# Point mutants of a nanobody designed against a DinB family protein

Target, a DinB family protein from Alphaproteobacteria: MKAYMRMMAGYNHWANTRLLEDCTGLSDEEYHRNLAAYYRSIHGTLDHLLLADMIWLVRLYGEGEAFDTFDMTLTEDLASLKAERDILDARLIAYIDQVTEGELLQPIRYRTILNPVVIQQPIGAALVHVFNHQTHHRGQVHAFLTMLGRKPRALDLIHFQRESGLGMAA

Starting nanobody (VHH), numbered sequentially along the chain: QVQLVESGGGLVQPGGSLRLSCAASGFTFSDHHMTWVRQAPGKGPEWIAMIFRGGISYRTDSTKGRFTISRDNAKNTLYLQMTSLKPEDTALYYCAKLITGSLTIDYRGPGTQVTVSS

Folding the sequences together gives this model.
Amino acid sequence: MKAYMRMMAGYNHWANTRLLEDCTGLSDEEYHRNLAAYYRSIHGTLDHLLLADMIWLVRLYGEGEAFDTFDMTLTEDLASLKAERDILDARLIAYIDQVTEGELLQPIRYRTILNPVVIQQPIGAALVHVFNHQTHHRGQVHAFLTMLGRKPRALDLIHFQRESGLGMAA
Amino acid sequence: QVQLVESGGGLVQPGGSLRLSCAASGFTFSDHHMTWVRQAPGKGPEWIAMIFRGGISYRTDSTKGRFTISRDNAKNTLYLQMTSLKPEDTALYYCAKLITGSLTIDYRGPGTQVTVSS
């Protein structure tokens, strides 16, 4: 399980790096343009990912209660967002480097704004959610870039696996 | 070493205003998210407001419209502007820096007392 979590953490950072590089050609207006998307814009979608990951990292590291809202805006521009994204990606990698196979099966307990009842789930399952949630929203931003006439690079996991050797047979 | 030193507290009448300041040293202030927390006698700590290193801020619903957090990175100073003060705002007010990449407190100062009383 841990080897696949390391692969997914590496992929997550690789995919974020590629996607954000492909956003650098956007004007401020395009970056913030309301595309009628679930989180409105490319900016809103990427900023949501930052907030969600910060909340999950508080839970995974056992840092206590996170500041309790999903409507915060953390960054105003792409450069600031990339700086925060790089910090969070490094924290995810560091967490997975220290976690043991046994710990991945152990529960964490948390509450959400939408579900005040205490939720208990294995740490490994929570990490799967974190990476799945990232991939879901990166897919949305990739589509928004194409709708704006850009040609973003492919983000397929298999491309990362071939490049890095992670998730490939020895 | 990290230091946060709050000032600007005191006794004020209901409806009054105060501006709290927090002088930061021992770390790169501009690289850190910052927050104000208060603790009333016999109660647990309460988050008041947060400001991200990029300048975007958030306030709790209970103080929305009355308290404004701001920062001056050139002066390494965090501010809390409080208006329309109420007796229930009486508390010890702490400045705090957050853990890098987190929404959780890393270090907090000794606090400054705010007392709202006629």
């Amino acid at each position: 399980m841990k080897a696949y979590m390391r692969m997914m953490a590496g992929y997550n950072h690789w995919a974020n790096t590629r996607l954000l590089e492909d956003c650098t050609g956007l004007s401020d207006e395009e970056y913030h343009r309301n595309l009628a998307a679930y989180y409105r814009s490319i900016h809103g979608t990427l900023d949501h990912l930052l907030l969600a990951d910060m909340i999950w990292l508080v839970r995974l590291y056992g840092e206590g209660e996170a500041f309790d809202t999903f409507d915060m805006t953390l960054t105003e521009d792409l450069a600031s967002l990339k700086a925060e994204r790089d910090i969070l990606d490094a924290r995810l990698i560091a967490y997975i480097d220290q976690v043991t196979e046994g710990e991945l099966l152990q529960p964490i307990r948390y509450r959400t704004i939408l579900n005040p009842v205490v939720i208990q789930q294995p740490i490994g399952a929570a990490l799967v959610h974190v990476f799945n949630h990232q991939t879901h929203h990166r897919g949305q931003v990739h589509a928004f870039l194409t709708m704006l006439g850009r040609k973003p690079r492919a983000l397929d996991l298999i491309h990362f696996q071939r490049e890095s050797g992670l998730g490939m047979a020895a | 070493q990290v230091q946060l030193v709050e000032s600007g507290g005191g006794l004020v009448q209901p409806g009054g205003s105060l501006r709290l300041s927090c002088a930061a040293s021992g770390f790169t202030f501009s690289d850190h998210h910052m927050t104000w927390v208060r603790q009333a006698p016999g109660k647990g700590p309460e988050w008041i407001a947060m400001i991200f290193r990029g300048g975007i801020s958030y306030r709790t619903d209970s103080t929305k419209g009355r308290f404004t957090i701001s920062r001056d990175n050139a002066k390494n100073t965090l501010y809390l502007q409080m208006t329309s003060l109420k007796p229930e705002d009486t508390a010890l007010y702490y400045c705090a820096k957050l853990i890098t990449g987190s929404l959780t407190i890393d270090y907090r100062g000794p606090g400054t007392q705010v007392t709202v009383s006629s």

All structures and binding effects described here are computed predictions, not measurements.

## p.Ile56Thr

For p.Ile56Thr, the computed result is tighter binding than with the starting nanobody. In CDR2, Ile56 lies against the target loop formed by Thr73, Leu74, Thr75 and Glu76. Threonine keeps these contacts and adds hydrogen bonds to the backbone of Thr73 and Leu74. A branched side chain with a hydroxyl probably suits this accessible backbone better than hydrocarbon alone. The mutant becomes the current lead.

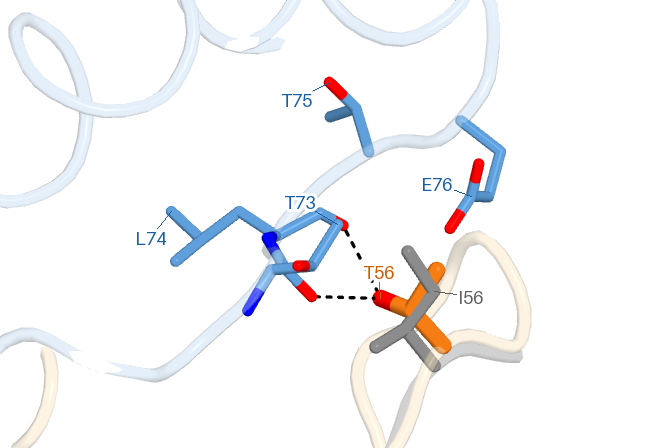
Binder p.Ile56Thr beside target Thr73, Leu74, Thr75 and Glu76, with the old side chain gray, the new one orange and target residues blue. Each close-up shows one of several predicted models, with close polar atoms joined by dashes; some don't hold up in repeat predictions, and the text doesn't count them.

## p.Gly101Ala

Relative to the current lead, predicted binding deteriorates sharply with p.Gly101Ala. The backbone of Gly101, in CDR3, forms a hydrogen bond with target Arg91. The mutant cannot be placed reliably on the target, so its contacts are unknown. Even a methyl group may crowd the site or disturb a loop conformation that depends on glycine.

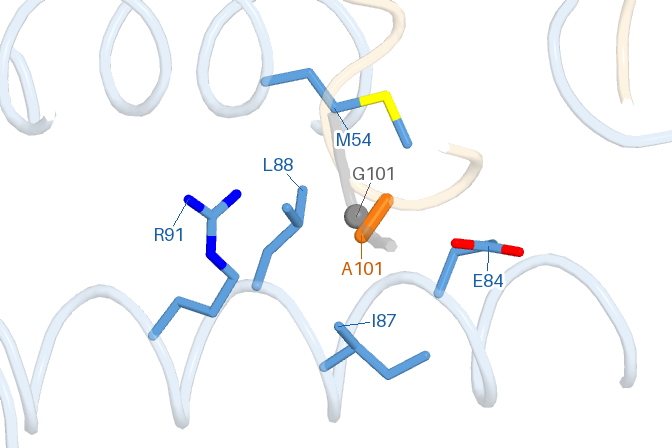
Binder p.Gly101Ala with target Met54, Ile87, Leu88 and Arg91.

## p.Gly54Ser

If p.Gly54Ser is introduced into the current lead, the target is predicted to find it a tighter partner. Gly54 in CDR2 has no lasting contact, whereas serine hydrogen-bonds to the backbone of target Leu74 and rests against Thr75. Binder Thr56 gives up its own bond to Leu74, but the added anchor on this loop apparently outweighs that loss. The mutation joins p.Ile56Thr in the current lead.

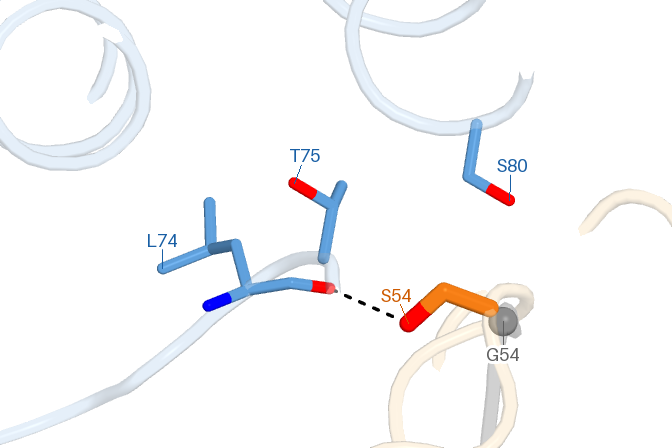
Binder p.Gly54Ser with target Leu74, Thr75 and Ser80.

## p.Thr104Lys

The predicted binding outcome for p.Thr104Lys, compared with the current lead, is a large loss. Thr104 in CDR3 sits against target Glu63. Lysine could in principle pair with that carboxylate, yet the mutant yields no trustworthy binding arrangement. The long side chain may not fit, although there are no contacts to confirm this.

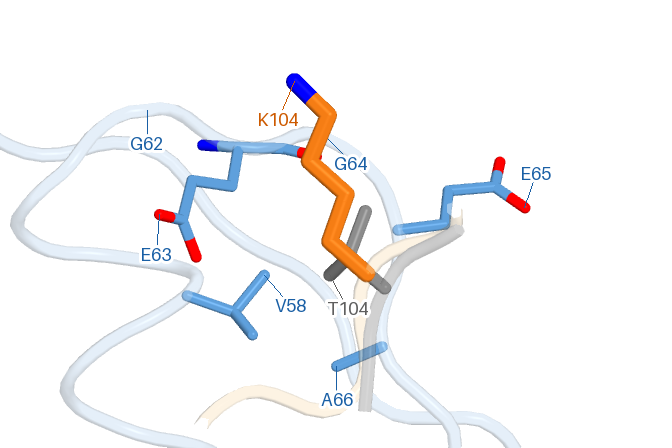
Binder p.Thr104Lys with target Val58, Glu63, Glu65 and Ala66.

## p.Gly101Arg

With p.Gly101Arg, the modelled association seems to deteriorate greatly. The glycine backbone bonds to target Arg91, but the mutant has no dependable placement. Arginine would bring both bulk and a like charge near Arg91, which may compound the cost of losing glycine's flexibility.

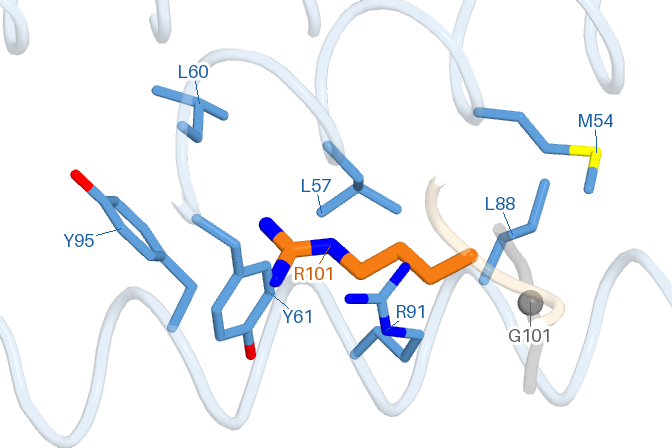
Binder p.Gly101Arg, overlaid on the current lead's pose, with target Leu57, Tyr61, Arg91 and Tyr95.

## p.Thr104Ala

The p.Thr104Ala mutation is expected to strengthen the complex. Alanine touches target Glu63 as threonine does, and binder framework residue Trp47 gains a contact with target Ala66. Taken with the lysine result, this suggests that a small side chain lets the nanobody settle against this target loop. The mutation is carried forward with p.Gly54Ser + p.Ile56Thr.

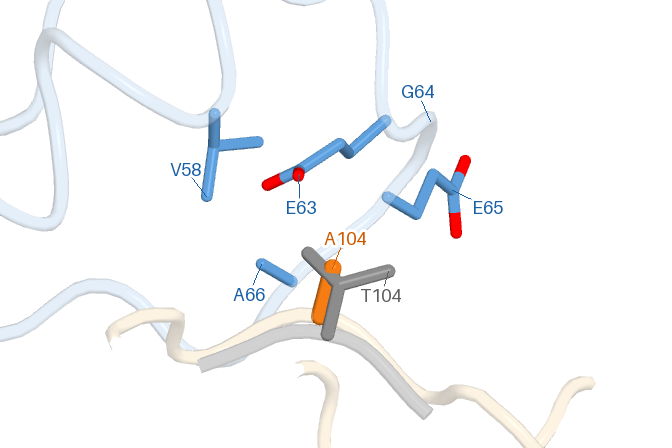
Binder p.Thr104Ala with target Val58, Glu63 and Ala66.

## p.Ser102Arg

Much weaker binding is computed for p.Ser102Arg. Ser102 in CDR3 hydrogen-bonds to target Glu63, and with arginine the nanobody's position becomes uncertain. The site may need a short hydrogen-bond donor: as at binder position 104, a positive charge near Glu63 is not enough to make a long side chain useful.

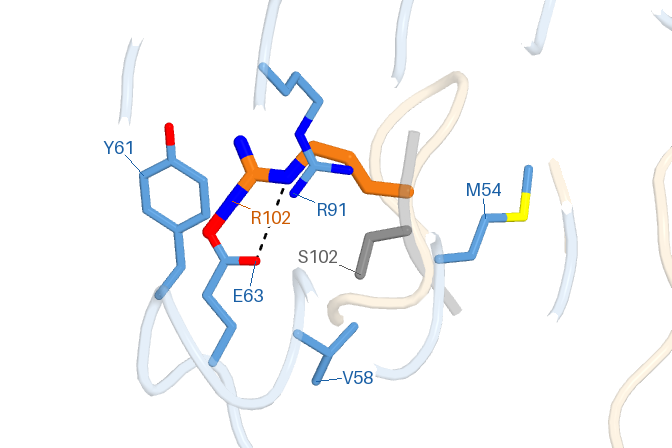
Binder p.Ser102Arg with target Val58, Tyr61, Glu63 and Arg91.

## p.Ser54Thr

Against the current lead, predicted binding declines with p.Ser54Thr. Threonine retains the hydrogen bond to the backbone of target Leu74 but leans on Glu84 instead of Thr75. Binder Thr56 gains a bond to the backbone of target Thr73 and a contact with Glu76. These gains do not compensate, perhaps because the extra methyl spoils the fit against Thr75.

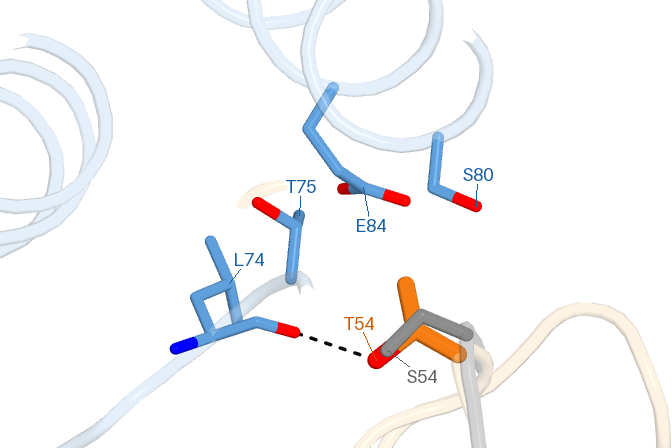
Binder p.Ser54Thr with target Leu74, Thr75 and Glu84.

## p.Tyr58Gln

Introducing p.Tyr58Gln is predicted to make the nanobody a looser partner. Tyr58 in CDR2 spans target Phe67, Thr69, Asp71 and Met72, and hydrogen-bonds to Asp71. Glutamine reaches only Met72 and Thr73, bonding to the latter's backbone, while binder Phe52, Arg53 and Ser54 also lose packing. The new bond seems a poor exchange for the ring's broad coverage of the loop.

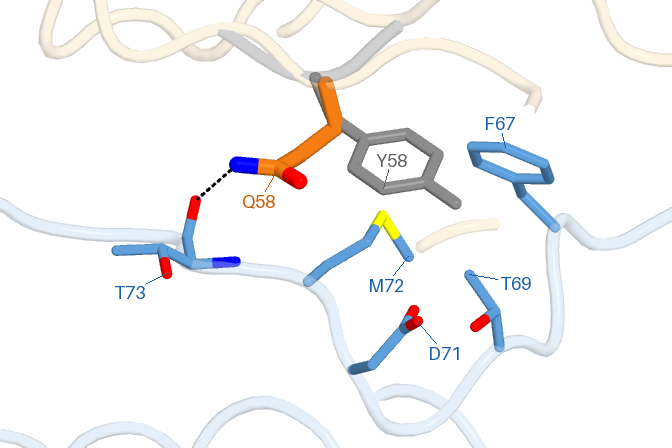
Binder p.Tyr58Gln with target Phe67, Thr69, Asp71, Met72 and Thr73.

## p.Phe52Asn

For p.Phe52Asn, the computed outcome against the current lead is a heavy loss of binding. Phe52 in CDR2 lies on target Met72 and Leu74, whereas asparagine keeps only Leu74 and bonds to its backbone. Binder Ser54 loses its hold on target Leu74 and Thr75. Gains elsewhere, including a hydrogen bond from binder His33 to target Glu84, apparently cannot replace this anchor and the ring's hydrophobic packing.

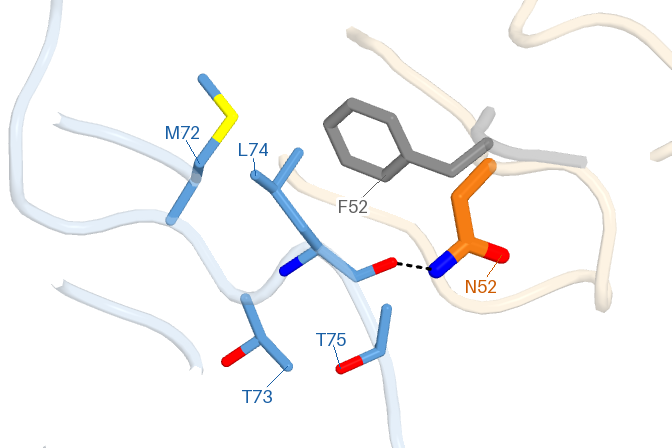
Binder p.Phe52Asn with target Met72, Thr73, Leu74 and Thr75.

## p.Gly101Trp

With p.Gly101Trp, the predicted association appears to weaken. The indole meets target Leu57, Tyr61 and Arg91, but the backbone hydrogen bond to Arg91 is gone. The binder framework picks up contacts, while binder Tyr58 leaves target Phe67 and Thr69, and binder Trp47 leaves target Ala66. Accommodating the ring probably disturbs packing across the interface.

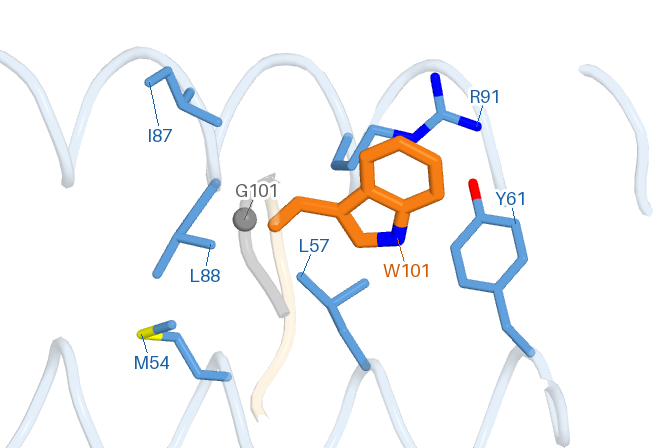
Binder p.Gly101Trp with target Leu57, Tyr61 and Arg91.

## p.His33Arg

The p.His33Arg mutation is expected to weaken the complex severely. His33 in CDR1 only grazes target Met54 and Glu84. Arginine forms a salt bridge with Glu84 and a hydrogen bond to the Leu74 backbone, but the nanobody shifts position. Although new contacts form, binder Trp47, Met50 and Phe52 lose target Ala66, Phe67 and Met72, respectively. The polar gains likely come at the expense of better hydrophobic packing.

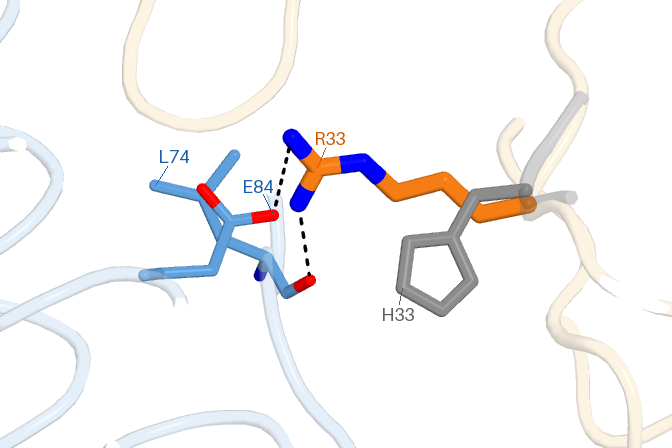
Binder p.His33Arg, with the current lead overlaid on the mutant's pose, beside target Leu74 and Glu84.

## p.Gly101Thr

Computation gives far weaker binding for p.Gly101Thr. No reliable complex emerges, so the fate of the backbone bond to target Arg91 is unknown. Threonine's branched side chain restricts the backbone, consistent with CDR3 needing glycine's freedom here.

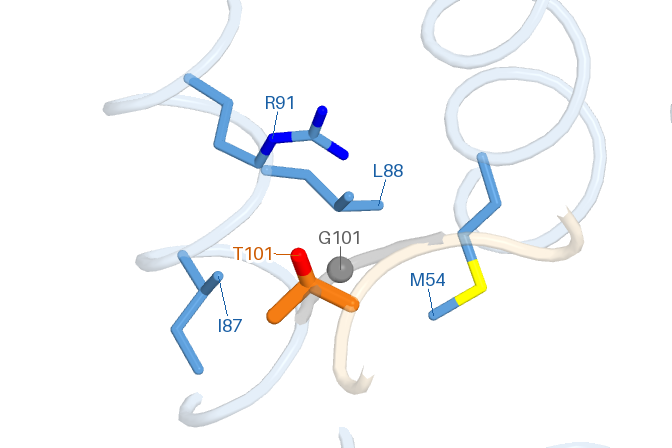
Binder p.Gly101Thr with target Met54, Ile87, Leu88 and Arg91.

## p.Leu103Phe

Compared with the current lead, modelled binding worsens with p.Leu103Phe. Leu103 in CDR3 contacts target Met54 and Met72. Phenylalanine keeps both and also reaches Leu51, Ile55 and Phe67. Binder Thr56 gains hydrogen bonds to the target backbone, while binder Trp47 loses target Ala66. These changes, mostly gains, do not readily explain the result.

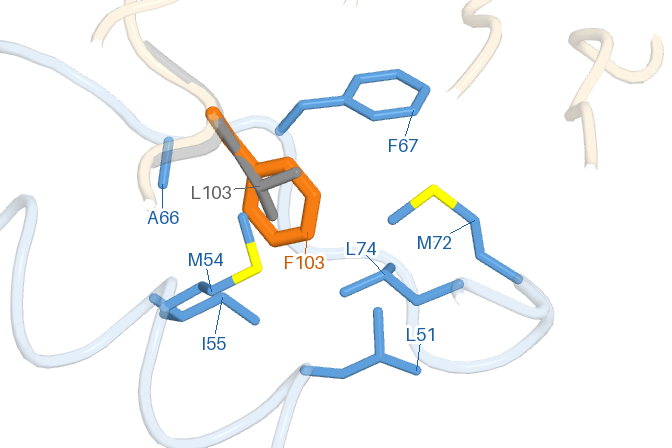
Binder p.Leu103Phe with target Leu51, Met54, Ile55, Phe67 and Met72.

## p.Thr56Tyr

If the nanobody carries p.Thr56Tyr, the target is expected to find it a much looser partner. In the current lead, Thr56 rests on target Thr73 and Leu74. Tyrosine retains only Thr73, and binder Ser54 loses contact with target Thr75. The ring is probably too large for CDR2 to lie close along this loop.

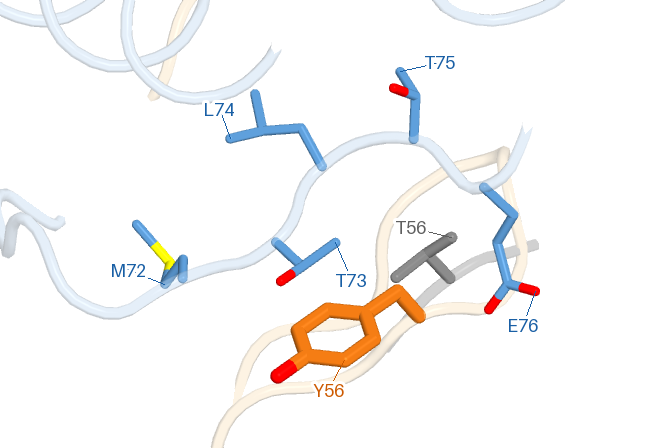
Binder p.Thr56Tyr with target Thr73, Leu74 and Thr75.

## p.Arg53Asn

The predicted outcome for p.Arg53Asn, relative to the current lead, is a major loss of binding. Arg53 in CDR2 lies against Glu84 on a target helix and forms a salt bridge with it. The shorter, neutral asparagine hardly reaches that residue, and binder Ser54 also loses target Leu74 and Thr75. A new hydrogen bond from binder His33 to target Glu84 seems no substitute for the charge pair.

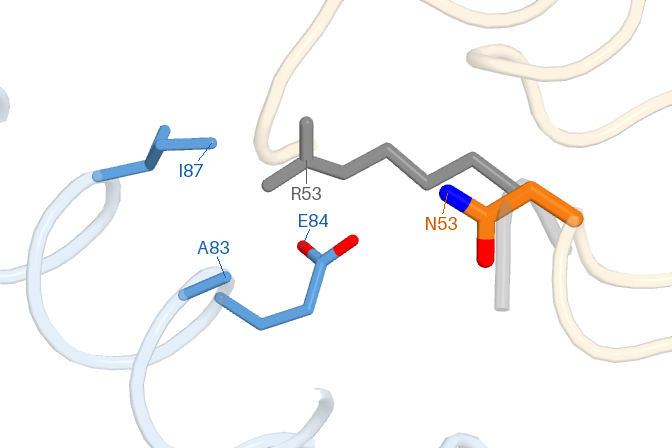
Binder p.Arg53Asn with target Ala83, Glu84 and Ile87.

## p.Gly101Tyr

With p.Gly101Tyr, the computed association seems to deteriorate steeply. Tyrosine contacts target Leu57, Tyr61 and Arg91, and hydrogen-bonds to Arg91 in place of glycine's backbone bond. Binder Ala104 gains target Val58, but framework residues Trp47 and Thr60 lose target Ala66 and Phe67, respectively. As with tryptophan, local gains may unsettle packing farther away.

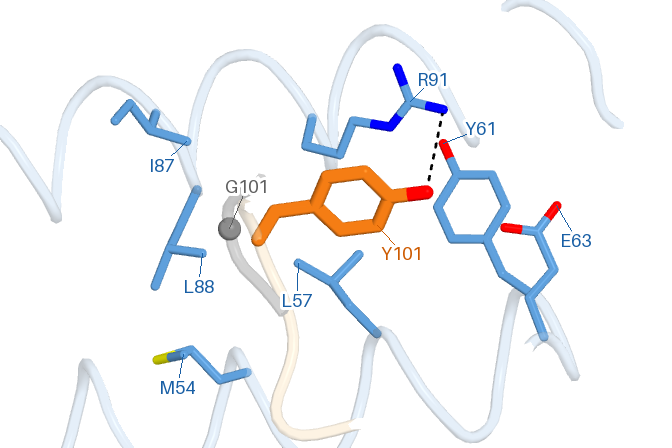
Binder p.Gly101Tyr with target Leu57, Tyr61 and Arg91.

## p.Thr56Asn

The p.Thr56Asn mutation is expected to leave the strength of the complex about the same. Where threonine contacts target Thr73 and Leu74, asparagine bonds to the Thr73 backbone and lies along Leu74, Thr75 and Glu76. Either compact polar residue appears to suit the loop, and the current lead keeps Thr56.

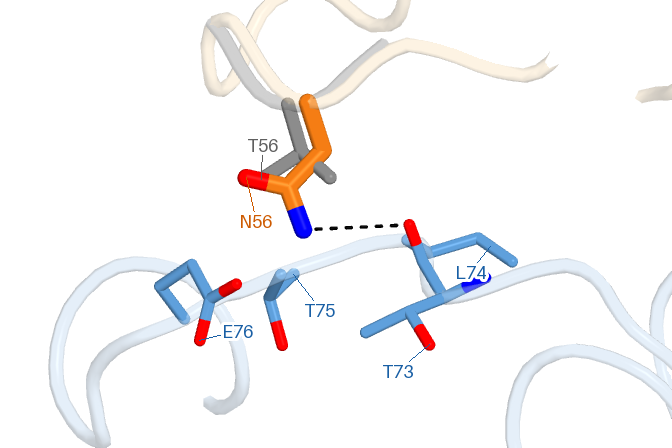
Binder p.Thr56Asn with target Thr73, Leu74, Thr75 and Glu76.

## p.Gly54Ser + p.Ile56Thr + p.Thr104Ala

This combination ranks highest in the series. It is predicted to bind far better than the starting nanobody, and its interface is modelled with confidence.

Final sequence: QVQLVESGGGLVQPGGSLRLSCAASGFTFSDHHMTWVRQAPGKGPEWIAMIFRSGTSYRTDSTKGRFTISRDNAKNTLYLQMTSLKPEDTALYYCAKLITGSLAIDYRGPGTQVTVSS

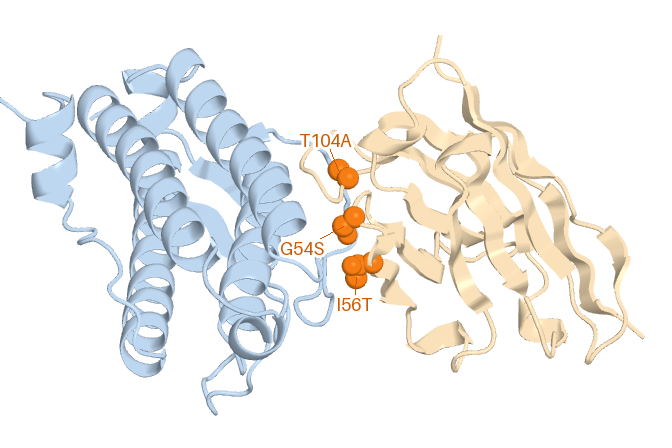
The final complex, with the target pale blue, the binder pale orange and the side chains of binder Ser54, Thr56 and Ala104 as orange spheres.

## What the predictions favor

Along the target loop from Ala66 to Glu76, the predictions favor hydrophobic packing combined with small polar groups. Binder Trp47, Met50, Tyr58 and Thr60 gather around target Phe67, while binder Phe52 covers target Met72 and Leu74. Aromatic rings outperform amides at binder positions 52 and 58. Serine is preferred at 54, where it bonds to the target backbone, and threonine or asparagine at 56. Binder Arg53 supplies the long, positive side chain that pairs with target Glu84.

In CDR3, the predictions favor modest size: glycine at 101 with its backbone bond to target Arg91, serine at 102 and alanine at 104 beside target Glu63, and leucine at 103 against target Met54 and Met72.

They disfavor every tested replacement of binder Gly101, long basic residues at 33, 102 and 104, and extra bulk at 54, 56 and 103. Added contacts alone are a poor guide, since several mutants gain them locally, lose packing elsewhere and rank lower.